# Shaping a minibinder against a thymidylate kinase-like protein

The starting design was a 92-residue minibinder directed at a bacterial thymidylate kinase-like domain-containing protein. All structures and binding outcomes here, however plausible, were computed rather than measured.

Target sequence: MKIISISGLDGSGKSTQAKMLQDFFEKKGKQTYYFHAVQFSVPQALKSFFKKHCLICKLFGKCKVGSDNKPKRGSIETGEKPGVTKAGCIGISLRKIAFIIDVVRFKFLKKKLTRNGIDFLITDRYFYDTVVNISYLENRNTPSKIERYIPQADAAFYLKIQPESIMTRPRVPEQGLQYLKDKKKLYDMFSSLWNFQIIDASLPPEKLFEKILTELKKS

Starting binder: MSDSDVRIQHVFLPDYTEEQKEVLSKYFKDNLDVDVEFIPKSEVEGKSPEEIVKLAIKRFPGYDIYILVFEDGGMILYDVEEDSILEIPPEN

In silico complex, binder last:
């Protein structure tokens, strides 16, 4: 079974390209599986508990929650649902644990799909996107060491687009332009480390798809 | 095979309060549909990875995968079928 991963900013066209790839291979008589990597969130009901827990640890323990010198998430003020971004070190640590669990679950999914004769696993987000999100939440420009455990894709695409272009599309992320800029910086930096095949996602969907197919034929 | 039959156990080794244990259990249940258990730090101090895995299996039998999480964020993965231990170091 071959793994084709599609990574990039929210609104870069990942879902469209994944579905176009799936349709293309299925028209050629190949069996495909659509995969969407989990992006972890803290349920709203638990957000206040995690804040209280981190605060208690600061008062009674040596927990260095959220690196007290650098709350640099774009000076993220009140008002958004920041339980994930402002949960401090515990919320980030829980995501790293959950990432490893999901990697283990994926190992078993791969075995099942291979037994069932699936030719291509095509992703709309992959574990690369999860690691980018963790680095964003940590306010770091390097991937977490958990990146070593990413099940490597046989072809890994990065749909690269300017954040300003996404803001003009019908499906704009609620987090706004600065969020997109911060994450694009991470995708651009990590693309070299992960040897992503960079594709210009400002193109119309059909042209973007043709470029993806051209790169798949080279491998 | 039905991958719903793959049972993953998580053992947190820090000494958490009962409230903390409930919140952690709910987090992993809600996000991943996995059950989590706890072993006091005092029961695992000074033990090898192999000894700690045997303790977790004895205490919580019947899982296919054991994931042990330490206070420093380090992890041990044990696959029962493959009889393999993978150590994941903590971040610095």
């Amino acid at each position: 079974m071959k793994i084709i991963s599609i990574s990039g900013l929210d609104g870069s066209g990942k879902s469209t390209q994944a579905k176009m790839l799936q349709d293309f291979f299925e028209k050629k008589g190949k069996q495909t599986y659509y995969f969407h990597a989990v992006q972890f969130s803290v349920p709203q009901a638990l957000k206040s508990f995690f804040k209280k827990h981190c605060l208690i640890c600061k008062l009674f323990g040596k927990c260095k929650v959220g690196s007290d010198n650098k709350p640099k998430r774009g000076s993220i003020e009140t008002g958004e649902k920041p339980g994930v971004t402002k949960a401090g070190c515990i919320g980030i640590s829980l995501r790293k644990i959950a990432f490893i669990i999901d990697v283990v679950r994926f190992k078993f999914l791969k075995k099942k799909l291979t037994r069932n004769g699936i030719d291509f696993l095509i992703t709309d987000r992959y574990f690369y996107d999860t690691v980018v999100n963790i680095s964003y939440l940590e306010n770091r420009n390097t991937p977490s060491k958990i990146e070593r455990y990413i099940p490597q894709a046989d072809a890994a695409f990065y749909l690269k687009i300017q954040p300003e272009s996404i803001m003009t599309r019908p499906r704009v992320p609620e987090q706004g332009l600065q969020y997109l800029k911060d994450k694009k910086k991470l995708y651009d930096m990590f693309s070299s480390l992960w040897n992503f095949q960079i594709i210009d996602a400002s193109l119309p969907p059909e042209k973007l798809f043709e470029k993806i197919l051209t790169e798949l034929k080279k491998s | 095979m039905s991958d719903s039959d793959v049972r993953i156990q998580h053992v947190f080794l820090p000494d958490y309060t009962e409230e903390q244990k409930e919140v952690l259990s709910k987090y992993f249940k809600d996000n991943l549909d996995v059950d989590v258990e706890f072993i006091p730090k005092s029961e695992v101090e000074g033990k090898s990875p192999e000894e700690i895995v045997k303790l977790a299996i004895k205490r919580f039998p019947g899982y296919d995968i054991y994931i042990l999480v330490f206070e420093d964020g380090g992890m041990i993965l044990y696959d029962v079928e493959e009889d393999s231990i993978l150590e994941i170091p903590p971040e610095n």

The binder laid its β-sheet across a largely hydrophobic target helix. Binder residues H10, F12, I65, I67, V69, M75 and L77 covered target I97, I100, I101, V104 and F108, while the binder's first helix ran alongside and contributed F28. Charges met at the margins, where binder E82 paired with target K107 and K111, and binder E91 with target K96 and R140. Each candidate carried substitutions in the binder and was compared with its parent, the best design up to that point.

## 1. N31Y/L32Y

In the first helix, N31 hydrogen-bonded to the backbone of target S41, and L32 touched target F40, A98 and I101. With N31Y/L32Y introduced, predicted binding improved, and this candidate became the parent.

Y31 rested on target L46, while Y32 kept target A98 and a backbone hydrogen bond to target R105. Binder D33 and V34 also engaged target R105 and I101, respectively. The segment may have seated better, though this comparison could not separate the two tyrosines.

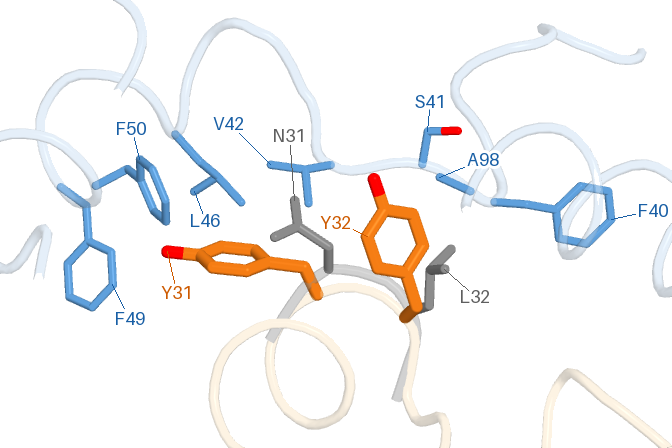
N31Y/L32Y near target S41, L46 and A98, with old side chains in gray, new ones in orange and target residues in blue. Throughout, dashed lines are the polar contacts of just the one model drawn; some don't hold up in repeat predictions, and the text doesn't count them.

## 2. Q20I

Q20, earlier in the same helix, lay against target L59 and F60. Q20I was evaluated for its effect on binding, and the prediction was unfavorable, so glutamine stayed.

The isoleucine touched target L55 instead, and binder D33 lost its backbone bond to target R105. A shorter, β-branched side chain probably could not reach where glutamine had, despite being more hydrophobic.

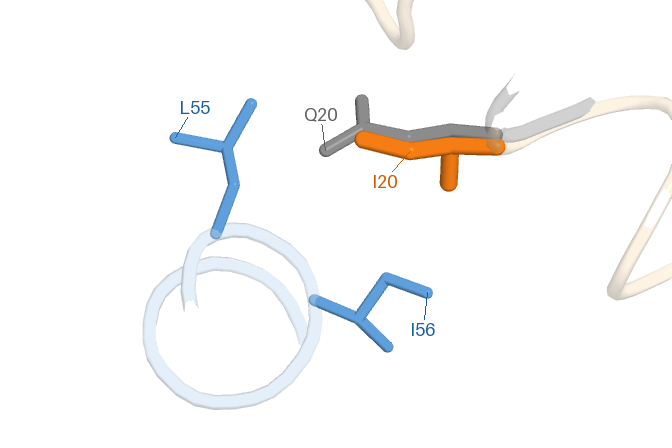
Q20I beside target L55 and I56.

## 3. V34F/V69L

V34, in a loop, touched target I101, and V69, on the third strand, touched target I97. Against the parent, V34F/V69L was computed to bind far worse and was dropped.

The binder could no longer be placed reliably, leaving no new contacts to interpret. Both substitutions added bulk against the central target helix, so crowding was a reasonable guess, but either could have been responsible.

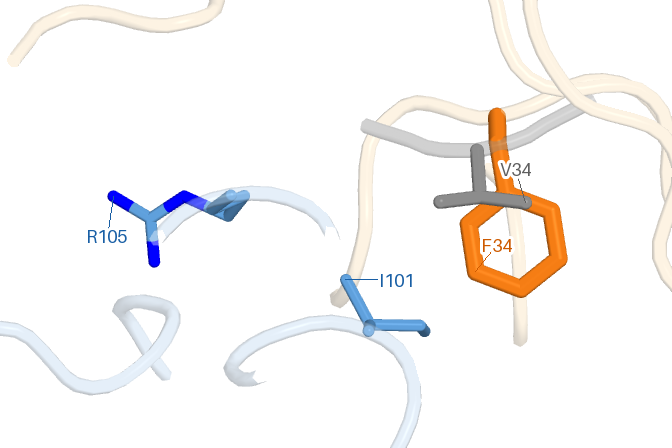
V34F with target I101 and R105.

## 4. Y16W

Y16 sat in the loop before the first helix, against target F60. With Y16W in place, the binder was expected to bind less well, and tyrosine was retained.

Tryptophan still met target F60. The larger ring found no additional partner, and the contacts did not explain the decline.

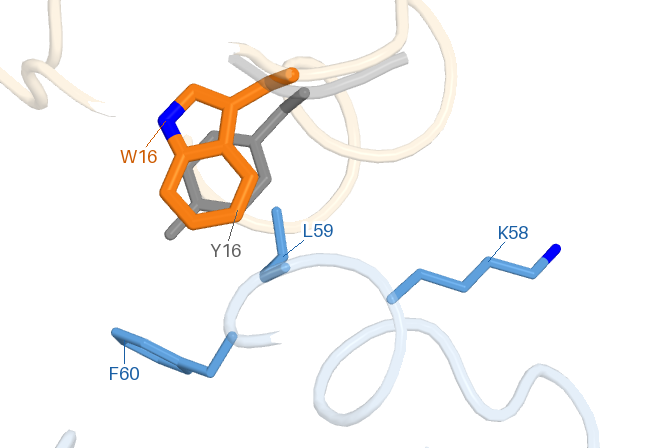
Y16W near target K58, L59 and F60.

## 5. H10F/E91K

H10, on the first strand, touched target I97. E91, in the C-terminal tail, formed a salt bridge with target K96 and hydrogen bonds with target S144 and the K145 backbone. Introducing H10F/E91K greatly impaired predicted binding, and the parent stood.

F10 still touched target I97, but K91 had no stable partner and the binder shifted. Binder N92 picked up target R140, while binder Y27, D33 and M75 each lost an interaction. Placing a positive charge beside target lysines was a likely cause, although the larger ring at position 10 may also have mattered.

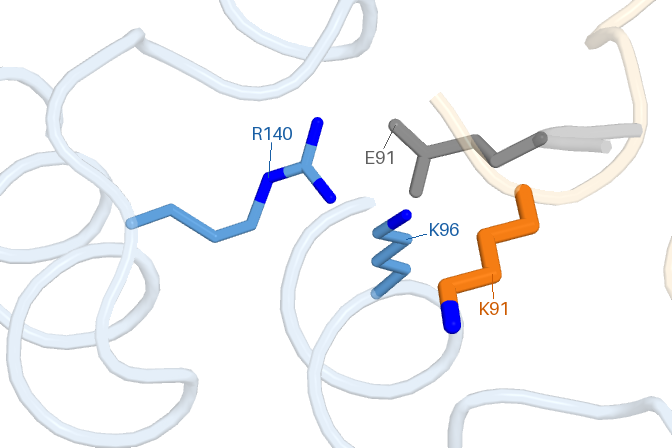
E91K with target K96 and R140.

## 6. L24M

L24, in the first helix, leaned on target F60. When L24M was assessed, its modelled effect on binding was unfavorable, and leucine was kept.

Methionine made no lasting contact with the target. Leucine's branched tip presumably fitted the aromatic ring better than a slender, more flexible chain did.

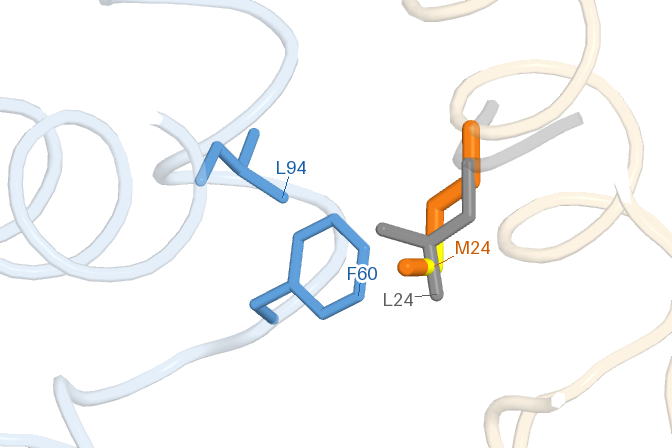
L24M near target F60 and L94.

## 7. I88S/E91M

I88, on the fifth strand, contacted target I100 and Y149, while E91 held its polar network around target K96, S144 and K145. Relative to the parent, I88S/E91M came out far worse in predicted binding and was discarded.

No dependable binding arrangement emerged. Serine would offer much less hydrophobic surface, and methionine could not form a salt bridge, so the pair may have loosened neighboring anchors together.

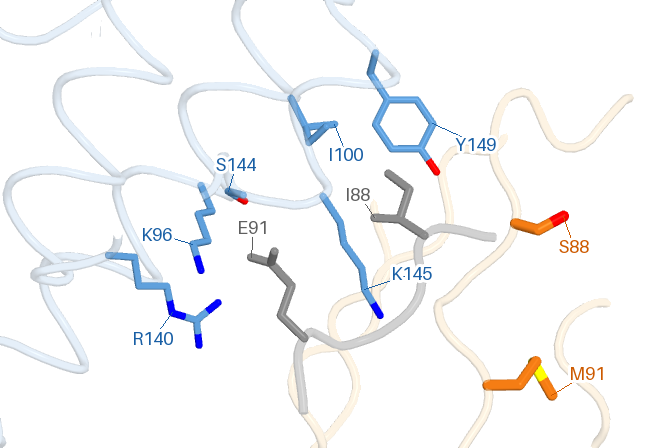
I88S/E91M laid onto the parent's pose, with target K96, I100, R140, S144, K145 and Y149.

## 8. V23F/I65V

V23, in the first helix, touched target L55 and L59, and I65, on the third strand, touched target V104 and F108. Carrying V23F/I65V, the binder was predicted to bind better, and it became the parent.

F23 reached target F50, L59 and F60, V65 kept the isoleucine's partners, and binder V6 gained target R105. Fuller coverage of a hydrophobic patch by the phenyl ring was an attractive explanation, but neither substitution was tested alone.

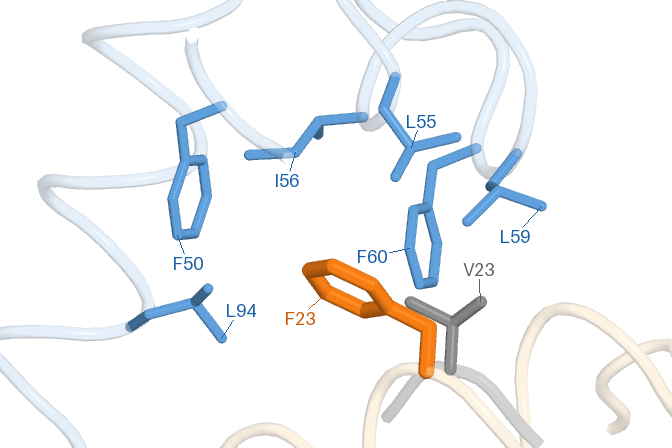
V23F among target F50, L55, I56, L59, F60 and L94.

## 9. Y31N

Y31 lay against target L46, and Y31N restored the starting residue. With this reversion introduced, predicted binding was essentially unchanged, and the parent kept its tyrosine.

Asparagine only grazed target Q39 and K52. The ring at position 31 therefore seemed dispensable, which suggested that L32Y had supplied the first candidate's gain, although the background had since changed.

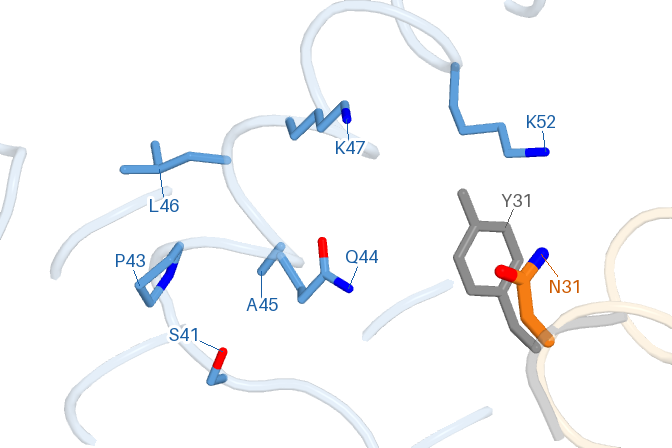
Y31N near target S41, L46 and K52.

## 10. D30A/E91L

D30, in the first helix, had no consistent target partner, whereas E91 formed salt bridges with target K96 and R140. D30A/E91L was evaluated, and the computed effect on binding was unfavorable, so neither was kept.

A30 likewise stayed clear of the target. L91 touched target K96, K145 and I146 and made a backbone hydrogen bond to K96, but the salt bridges were gone. Nonpolar contact probably compensated poorly for them, though a contribution from D30A could not be excluded.

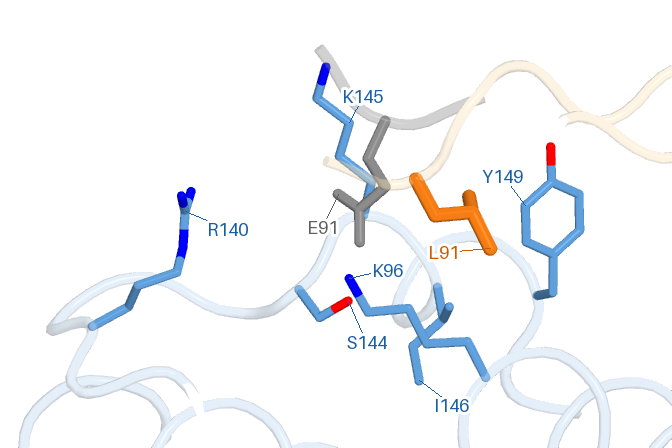
E91L with target K96, R140, K145 and I146.

## 11. H10Y/D30E

H10 lay against target I97 and I101, while D30 remained unengaged. Compared with the parent, H10Y/D30E was modelled as binding far worse and was set aside.

Y10 retained both isoleucines, and E30 found no steady partner. Binder I67 lost target I101 and binder Q20 lost target F60, while binder D64 and E81 gained target F108 and K111, respectively. Both candidates with a larger aromatic residue at position 10 had now fared badly, suggesting that bulk there disturbed nearby packing, although each carried a second substitution.

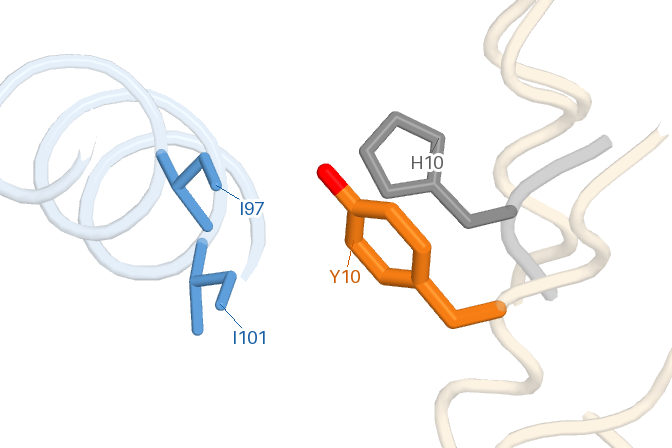
H10Y against target I97 and I101.

## 12. D64L/L77M

The loop residue D64 brushed target F108, and L77, on the fourth strand, contacted target V104. With D64L/L77M in place, weaker binding was expected, and the parent was retained.

L64 did not settle onto the target, while M77 kept target V104. Binder D3 replaced binder V6 against target R105. Leucine may have added hydrophobic surface without burying it, but the contacts gave no clear cause.

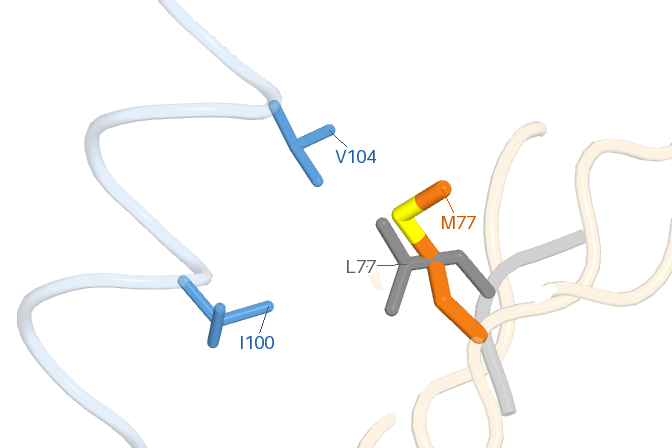
L77M beside target I100 and V104.

## 13. Y31M/N92D

Y31 touched target L46, and the terminal N92 only skimmed target K145. Introducing Y31M/N92D left predicted binding about the same, and the pair was not adopted.

M31 spread over target V42, P43 and L46, while binder H10 lost target I101. D92 remained at the fringe of target K145 despite its complementary charge. Position 31 again appeared tolerant, and its extra contacts brought no evident benefit.

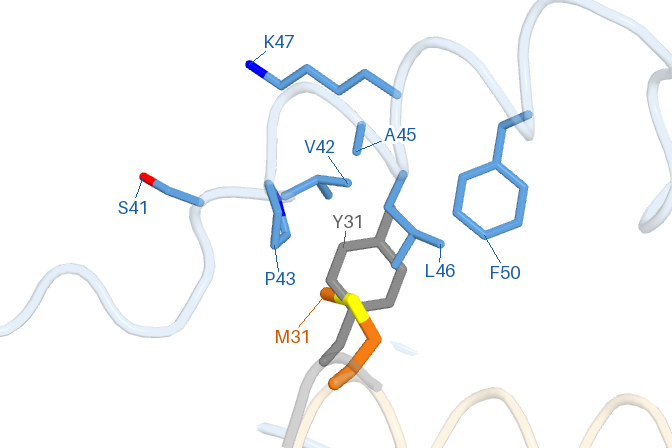
Y31M near target V42, P43 and L46.

## 14. S4Y/P90Q

Near opposite ends of the binder, S4 made glancing contact with target R105, and P90 with target K145. On evaluation, S4Y/P90Q was predicted to be unfavorable for binding and was not carried forward.

Y4 lay against target R105 and L109, and binder E81 paired with target K111. However, Q90 had no stable partner, and binder Q20 lost target L59. Removing proline may have loosened the tail beside E91, though the two substitutions were not separated.

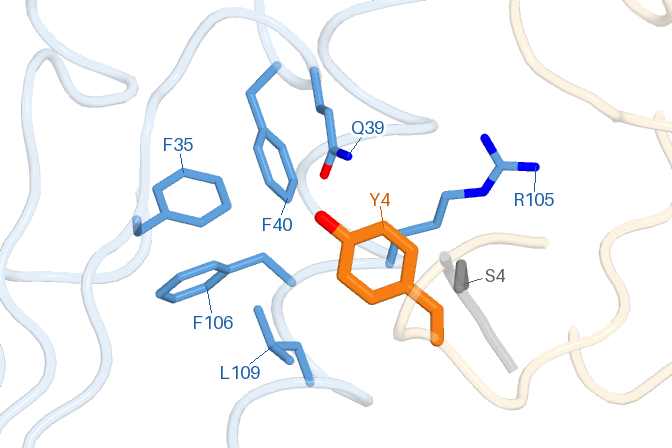
S4Y with target R105, F106 and L109.

## 15. H10L

H10 presented its polar ring to target I97 and I101. Against the parent, H10L was computed to bind better, and it was kept.

L10 contacted only target I97. Elsewhere, binder M1 gained target N116, and binder Y27 and Y31 gained target K52. Leucine probably suited this nonpolar surface because it avoided both the cost of burying histidine's nitrogens and the bulk of phenylalanine or tyrosine.

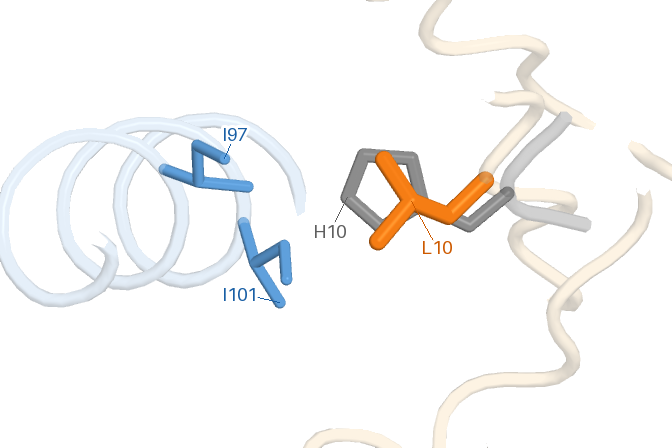
H10L beside target I97 and I101.

## The resulting design and what the target wants

The best design was candidate 15, which carried H10L/V23F/N31Y/L32Y/I65V and was predicted to bind far better than the start, with a confidently modelled interface.

Final binder: MSDSDVRIQLVFLPDYTEEQKEFLSKYFKDYYDVDVEFIPKSEVEGKSPEEIVKLAIKRFPGYDVYILVFEDGGMILYDVEEDSILEIPPEN

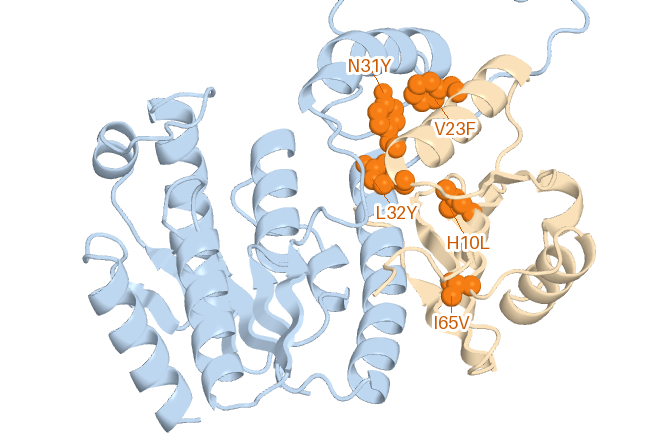
The final complex, with the target in pale blue, the binder in pale orange and side chains that differ from the start as orange spheres.

The predictions favored a closely fitted hydrophobic sheet over the target helix from I97 to F108, with aliphatic side chains at binder positions 10, 65, 67, 69 and 77, supported by F12 and F28. Leucine at position 10 was the only improvement made by a lone substitution. Around target L59 and F60, they favored binder Y16, Q20 and L24, along with F23, which arrived together with V65. Tyrosine appeared useful at binder position 32, whereas position 31 accepted tyrosine, asparagine or methionine.

At the margins, the favored designs kept binder I88 against target I100 and Y149, and acidic residues opposite basic ones: binder D79 and E82 by target K107, and binder E91 by target K96 and R140. Every candidate lacking E91 was predicted to bind worse, although each carried another substitution.

The predictions argued against Q20I, Y16W and L24M and, less directly because the substitutions came in pairs, against large aromatics at position 10, added bulk at positions 34 and 69, and loss of the negative charge at position 91.